Interviewer: The site on our target, a muconolactone isomerase domain-containing protein from unclassified Chloroflexota, mixes polar groups and exposed loop backbone with greasy leucines and prolines. How does an antibody satisfy both?

The target is: MQFLVLTKAGTTNLPPQVMLQLVRQTFEMVLEKREPRIKQAFSFAGERAGAFIIEAGSAEELSDIVSNLPFSGVVDVSIHALTTTEQALKTIKNAEQRVAQMAPAMGR

The starting Fv is: VH: EVQLQQSGAEVVRSGASVKLSCTASGFTIRRYVIHWVKQRPEKGLEWIGWILRGGITDYVPKFQGKATMTADTSSNTAYLQLSSLTSEDTAVYYCNAVARFFFKEENYWGQGTLVTVSA VL: DIVMTQSQKFMSTSVGDRVSITCKASQNVGNYLAWYQQKPGQSPKLMIYSASNRHTGVPDRFTGSGSGTDFTLTISNMQSEDLADYFCQQSYNGYYTFGAGTKLELK

Predicted starting complex, target first:
Amino acid sequence: MQFLVLTKAGTTNLPPQVMLQLVRQTFEMVLEKREPRIKQAFSFAGERAGAFIIEAGSAEELSDIVSNLPFSGVVDVSIHALTTTEQALKTIKNAEQRVAQMAPAMGR
Amino acid sequence: EVQLQQSGAEVVRSGASVKLSCTASGFTIRRYVIHWVKQRPEKGLEWIGWILRGGITDYVPKFQGKATMTADTSSNTAYLQLSSLTSEDTAVYYCNAVARFFFKEENYWGQGTLVTVSA
Amino acid sequence: DIVMTQSQKFMSTSVGDRVSITCKASQNVGNYLAWYQQKPGQSPKLMIYSASNRHTGVPDRFTGSGSGTDFTLTISNMQSEDLADYFCQQSYNGYYTFGAGTKLELK
């Protein structure tokens, strides 16, 4: 199961040097592949933000991966469970069928 | 319940060393930046330094050589060692844990440890 | 070192008053400024961070303002539990420094 994990530098009373040290450690961990369940990682051009594509089998496993990132205590994190476009299309087709079944009653 | 519990008051002789402890409950110190702060009534609050995961430290220059910060993740405890004590080291010492989770800054303080240095 | 100056060591006040405590930095610290409250026999408690953000659980009557070198902590409708020492603290350059504090006292 894949998750999109967005990270953003937050407002804090911490010194900038602490932020930079923890961000460096996080990038090194990812580039050295010390957490292989992180499949892709991105830095946003022009923003102090990033994204990870993480494979995890449960919310608990995902939480462990995220909380083990060196910078987890100095960034804001949002998590999005992902599905495929194919599955999203199936969901829409089912919804279209349900709406079509209702149309005769609405067209009085 | 979240708290930082510091070790008890110390009365020590000039020239000795002392090691203070700061144990966290309700959170894991590895995920926090740990600061140590010295307080004297006439001199106010003085920041000593910080310690991060992996044992990375930084000290205000006046405390380099005086203070040594360490942490033990297995006991969830941070330590401050003060060496070559003088009367100027008589103070209350606080530990402070800082992190940011869920778009909020967490900021916890220990209750303080009084160190009294006698001649 | 960045020196944080709180020119008023003591301020006399009454319940219900509006109180303003000032802090001046010896150089521009942007918004890297916090305010702490400390009562006798207690550890410091964070009130305001990044110049104007209230820490969790801090009443709305506490307002931080200013940037750069001149900062103010304002307490509207002062309550008896607000009697304490208040310290500013900068975090701009990696070496925190604190103001000497301002003690609020009853008239």
């Amino acid at each position: 199961m894949q998750f999109l994990v967005l990270t953003k530098a937050g407002t804090t009373n911490l010194p900038p040097q602490v932020m930079l040290q923890l961000v460096r450690q996080t990038f090194e961990m990812v580039l050295e592949k010390r957490e292989p369940r992180i499949k892709q990682a991105f830095s946003f051009a022009g923003e102090r933000a990033g994204a990870f594509i993480i494979e995890a089998g449960s919310a608990e496993e995902l939480s462990d991966i995220v909380s083990n990132l060196p910078f987890s205590g100095v960034v804001d994190v949002s998590i999005h469970a992902l599905t495929t476009t194919e599955q999203a299309l199936k969901t829409i087709k089912n919804a279209e069928q349900r709406v079509a079944q209702m149309a005769p009653a609405m067209g009085r | 319940e979240v708290q930082l519990q510091q070790s008890g008051a110390e009365v020590v002789r000039s020239g000795a060393s002392v090691k203070l402890s700061c144990t966290a409950s309700g959170f894991t110190i590895r995920r926090y930046v740990i600061h140590w702060v010295k307080q004297r009534p006439e001199k106010g609050l003085e920041w000593i330094g910080w310690i991060l995961r992996g044992g990375i430290t930084d000290y205000v220059p006046k405390f380099q050589g005086k203070a040594t910060m360490t942490a033990d993740t297995s006991s969830n405890t941070a330590y401050l060692q003060l060496s070559s004590l003088t009367s100027e080291d008589t103070a209350v010492y606080y530990c402070n844990a800082v992190a940011r989770f869920f778009f909020k800054e967490e900021n916890y303080w220990g209750q303080g440890t009084l160190v009294t240095v006698s001649a | 070192d960045i020196v944080m100056t709180q020119s008023q060591k003591f301020m006399s006040t009454s319940v219900g008053d509006r109180v303003s405590i000032t802090c001046k930095a010896s150089q521009n610290v942007g918004n890297y400024l916090a305010w702490y409250q400390q009562k006798p026999g207690q550890s410091p408690k964070l009130m305001i961070y990044s110049a104007s953000n209230r820490h969790t659980g801090v009443p709305d009557r506490f307002t931080g303002s200013g940037s750069g070198t001149d900062f103010t902590l304002t307490i509207s409708n002062m309550q008896s539990e607000d009697l304490a020492d208040y310290f500013c603290q900068q975090s701009y350059n990696g070496y925190y420094t604190f103001g000497a504090g301002t003690k609020l006292e009853l008239k």

Designer: It needs hydrogen-bond partners and nonpolar surfaces in the right places. Every structure, gain, loss and tie here is a computational estimate, not a measurement. Numbering is sequential along each chain, and residues without a VH or VL label are the target's.

Interviewer: Is VH E105L a predicted upgrade or downgrade?

Designer: An upgrade, so it becomes the parent sequence. The CDR-H3 glutamate hydrogen-bonds to T12 and the N13 backbone, whereas leucine simply rests against T12. Burying a charge may cost more than those bonds repay.

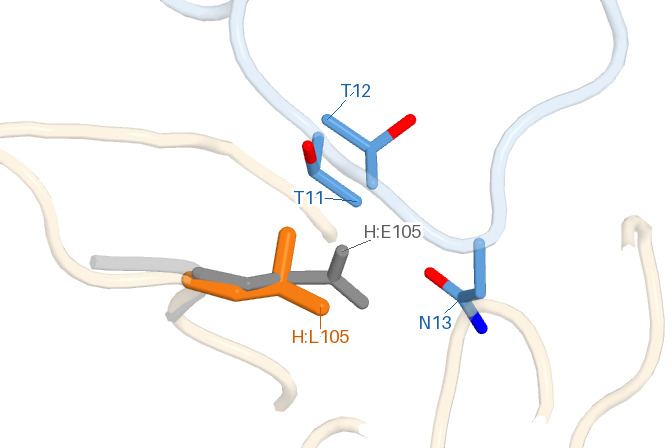
VH E105L beside T11, T12 and N13, with the old side chain gray, the new one orange and the target blue. Dashes in these pictures mark polar contacts in a single prediction; a bond that most other predictions lack is treated as absent in the text.

Interviewer: Is VH R53T/VL G94D predicted to improve on the parent sequence?

Designer: No, it is a large step backward, with no reliable binding pose. In the parent, VH R53 reaches the N68 backbone and P70, while the VL G94 backbone bonds to Q17. Threonine may be too short, or aspartate unwelcome.

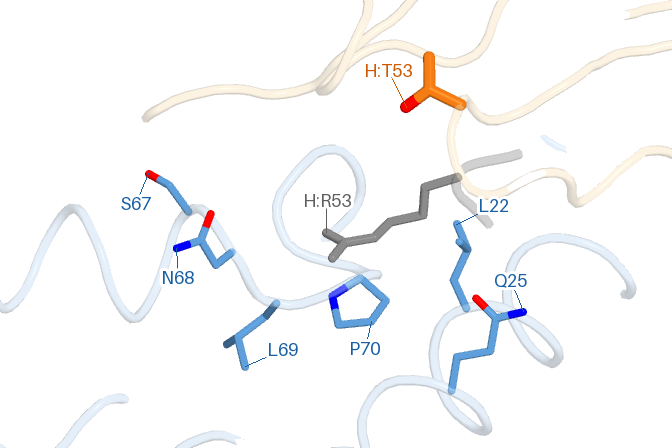
VH R53T near N68, L69 and P70.

Interviewer: Which should bind more strongly, VH R100G/VL Y96F or the parent sequence?

Designer: The parent, by a wide predicted margin; the mutant has no dependable pose. VH R100 forms a salt bridge with D76 and bonds to the T11 and G73 backbones, and VL Y96 bonds to the N13 backbone. Losing both the guanidinium and the hydroxyl plausibly unfastens the loops.

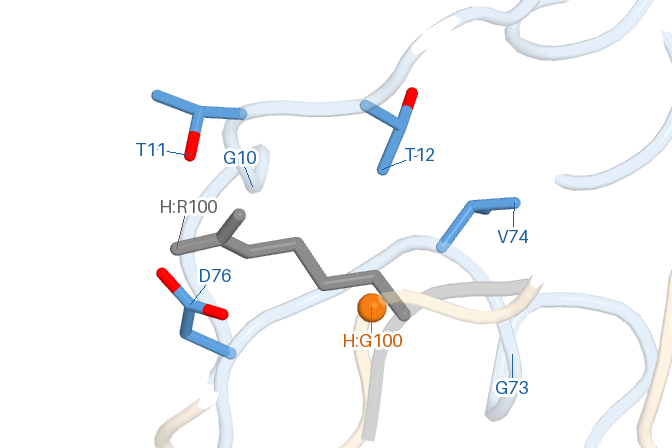
VH R100G near T11, G73 and D76.

Interviewer: Is VH V98Q/F103K modelled as tighter or looser?

Designer: Tighter, and both mutations carry forward. At VH 98, valine only touches L14; glutamine keeps that contact and adds a hydrogen bond to the N13 backbone. At VH 103, lysine replaces phenylalanine against D76, where positive charge seems apt, although no salt bridge appears. Either could drive the gain.

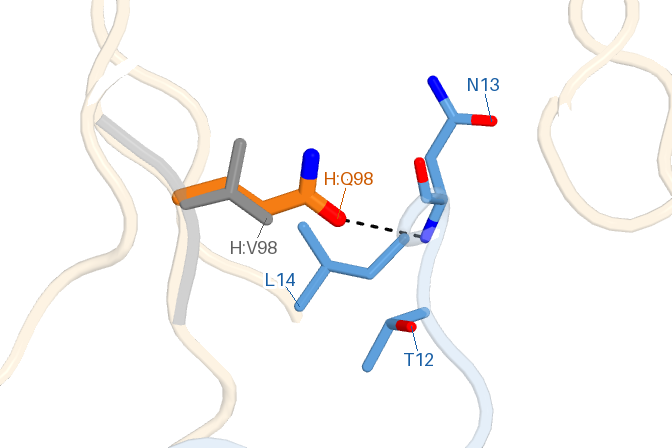
VH V98Q beside T12, N13 and L14.

Interviewer: How would you describe the predicted impact of VH R31I/W50L?

Designer: Negligible, so the parent stays. In CDR-H1, isoleucine settles on G73, which arginine only grazes. In CDR-H2, leucine covers P15 and V18 as tryptophan does. New bonds to S67 and S72 may offset contacts lost elsewhere.

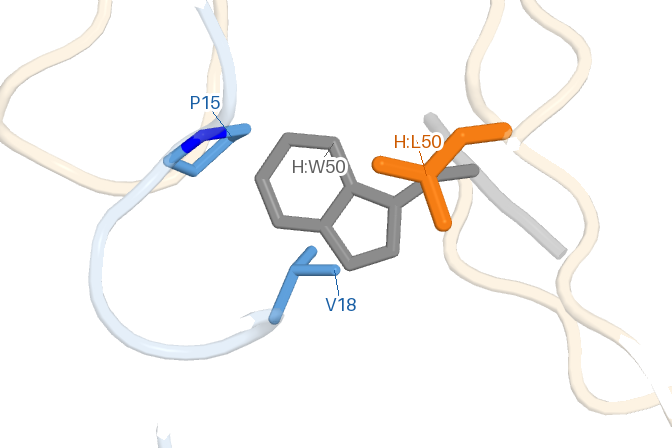
VH W50L beside P15 and V18.

Interviewer: Does VH R31S/VL Y96K outperform the parent sequence?

Designer: No, it is predicted to underperform badly, with no trustworthy pose. VH R31 is peripheral, so I suspect VL Y96: lysine is a poor substitute for a ring that lies on P15 and bonds to the N13 backbone. The pairing leaves that unproven.

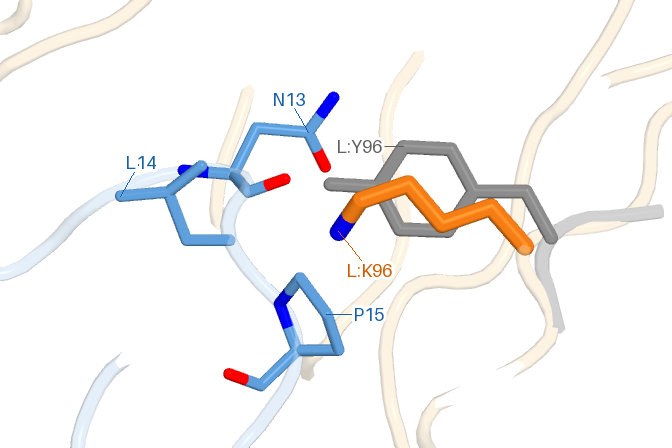
VL Y96K laid onto the parent's pose, near N13, L14 and P15.

Interviewer: Would VL Y32W/Q89Y be an upgrade or a downgrade?

Designer: A predicted downgrade. At VL 32, tryptophan covers P16 just as tyrosine does. At VL 89, glutamine's hydrogen bond to N13 gives way to a glancing contact. An amide may suit that asparagine better than a bulky ring, even though N13 gains other bonds.

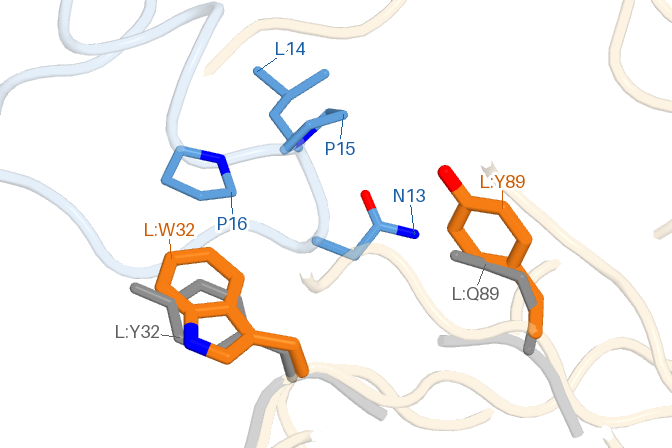
VL Y32W/Q89Y around N13, P15 and P16.

Interviewer: Is VH R30Y/VL G94R expected to be an improvement?

Designer: No, a step backward. VH R30 hydrogen-bonds to N68, while tyrosine finds no lasting contact. Arginine at VL 94 does lean on Q17, but the lost bond may matter more.

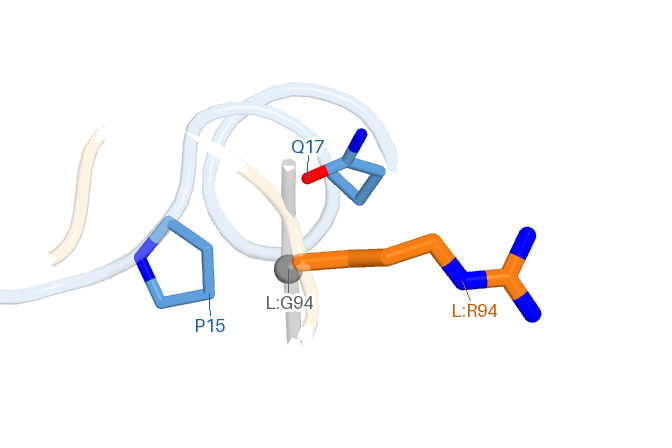
VL G94R beside P15 and Q17.

Interviewer: Rank VH Q98L/R100K against the parent sequence.

Designer: The parent is predicted to be far stronger, and the mutant's pose is unresolved. Leucine's side chain cannot make the VH Q98 bond to the N13 backbone. Lysine keeps the charge of VH R100 but lacks the branched head that can engage D76 and T11 together. Either loss could be responsible.

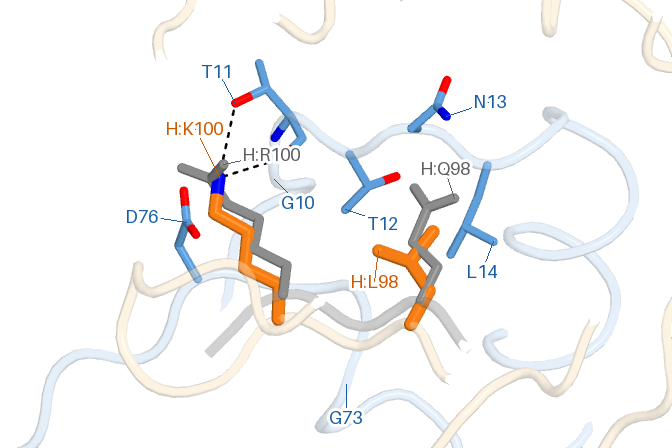
VH Q98L/R100K near T11, N13, L14 and D76.

Interviewer: Is VL N53I a tighter or looser binder?

Designer: Neither; predicted affinity matches the parent, which stays. Isoleucine sits against T11, which the CDR-L2 asparagine only brushes, but that extra contact apparently adds little.

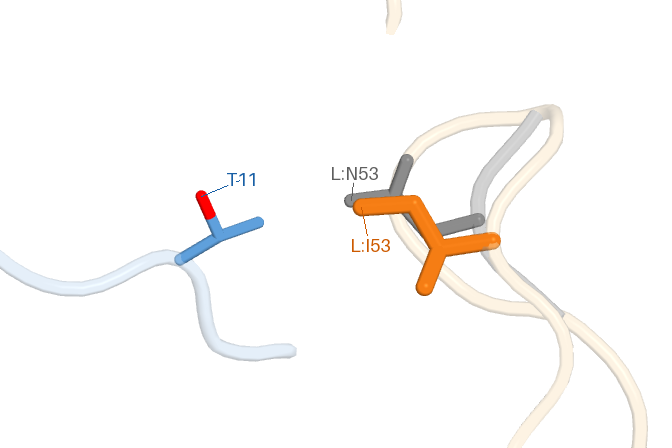
VL N53I beside T11.

Interviewer: What impact should VH F101D/VL G94P have?

Designer: Strongly negative, by prediction. The VH F101 ring lies on G73, whereas aspartate makes no stable contact and brings negative charge to a loop facing D76. Proline at VL 94 meets Q17 but restricts the backbone. Contacts with V18 and Q21 also fade, so the whole fit may shift.

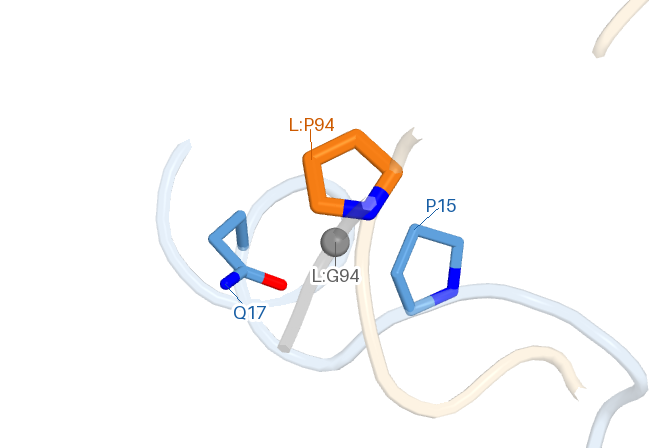
VL G94P beside P15 and Q17.

Interviewer: Does VH R31I alone outperform the parent sequence?

Designer: No, it underperforms in the model. Both side chains merely skim S67, S72 and G73, so local contacts don't explain it, though packing on V18 and Q21 is lost elsewhere. The earlier tie hints that VH W50L compensates.

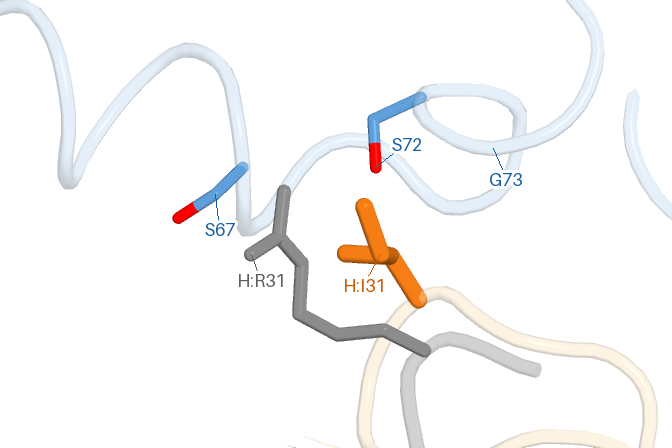
VH R31I near S67, S72 and G73.

Interviewer: Is VH I56W/VL Y32V an upgrade or a downgrade?

Designer: A computed downgrade. At VH 56, tryptophan meets Q21 as isoleucine does. At VL 32, valine loses tyrosine's contact with P16. Aromatic rings stack well on proline, so that loss is the likelier cause.

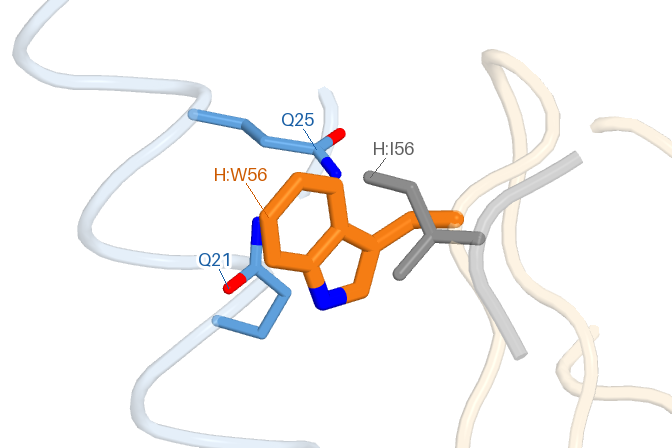
VH I56W near Q21 and Q25.

Interviewer: Is VH H35M/VL Y92T predicted to improve on the parent sequence?

Designer: Yes, and both mutations join the parent. In CDR-H1, histidine hardly reaches L14, while flexible, nonpolar methionine nestles against it. VL 92 stays marginal near P16 with either residue. The contacts point toward methionine, but no mutant isolates it.

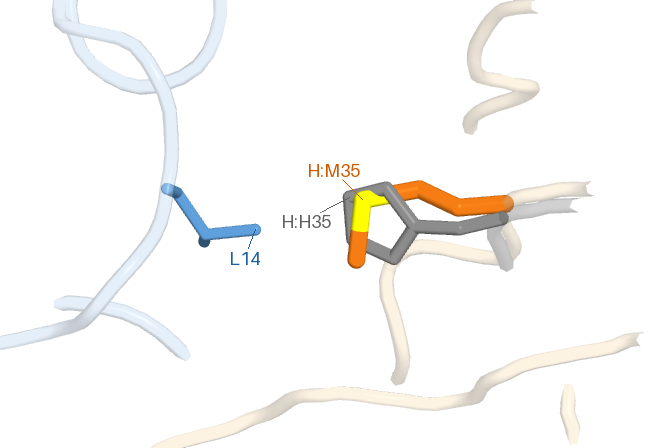
VH H35M beside L14.

Interviewer: Which binds more strongly, VH R31I/W50L on this new parent or the parent itself?

Designer: They look equivalent in the prediction, so the parent stays. Isoleucine again reaches G73, and leucine adds P15 to tryptophan's V18 contact. New contacts with S67 seem to balance losses at Q21 and L22.

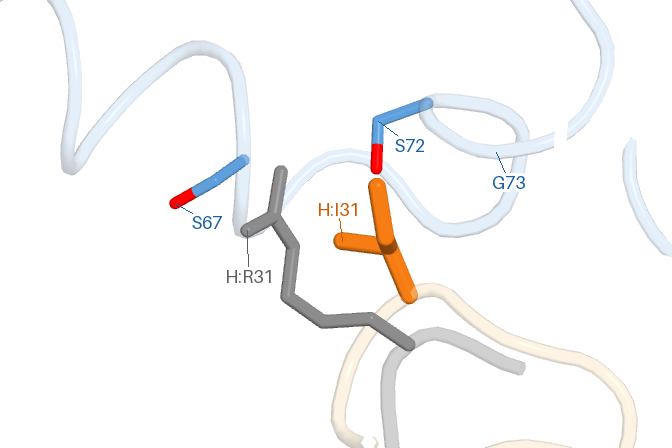
VH R31I near S67, S72 and G73.

Interviewer: Which design comes out best overall?

Designer: The one carrying VH H35M/V98Q/F103K/E105L and VL Y92T. It is predicted to bind far better than the start, with a confidently modelled interface.

Its sequence is: VH: EVQLQQSGAEVVRSGASVKLSCTASGFTIRRYVIMWVKQRPEKGLEWIGWILRGGITDYVPKFQGKATMTADTSSNTAYLQLSSLTSEDTAVYYCNAQARFFKKLENYWGQGTLVTVSA VL: DIVMTQSQKFMSTSVGDRVSITCKASQNVGNYLAWYQQKPGQSPKLMIYSASNRHTGVPDRFTGSGSGTDFTLTISNMQSEDLADYFCQQSTNGYYTFGAGTKLELK

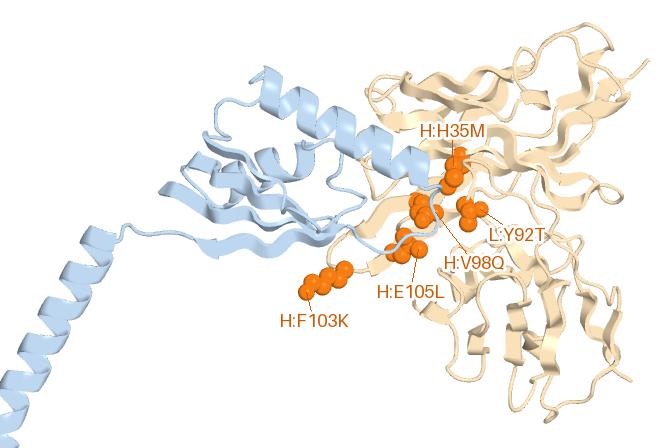
The final complex, with the target pale blue, the binder pale orange and the mutated side chains as orange spheres.

Interviewer: What does this target want from a binder?

Designer: The predictions favor polar partners around N13: glutamine at VH 98 and VL 89, and tyrosine at VL 36 and 96. They favor nonpolar side chains nearby, with VH L105 on T12 and VH M35 on L14, and aromatic rings at VL 32 and VH 101 for P16 and G73. D76 suits VH R100 with VH K103 alongside, while N68 suits arginines at VH 30 and 53.

Most mutations come in pairs, so individual roles remain inferences. Still, the predictions argue against acidic residues at VH 101 or 105, replacing VH R100 or VL Y96, and changing VL G94, where every substitution belongs to a losing pair. Extra nonpolar contact at the margins, as at VL 53, brings no predicted gain.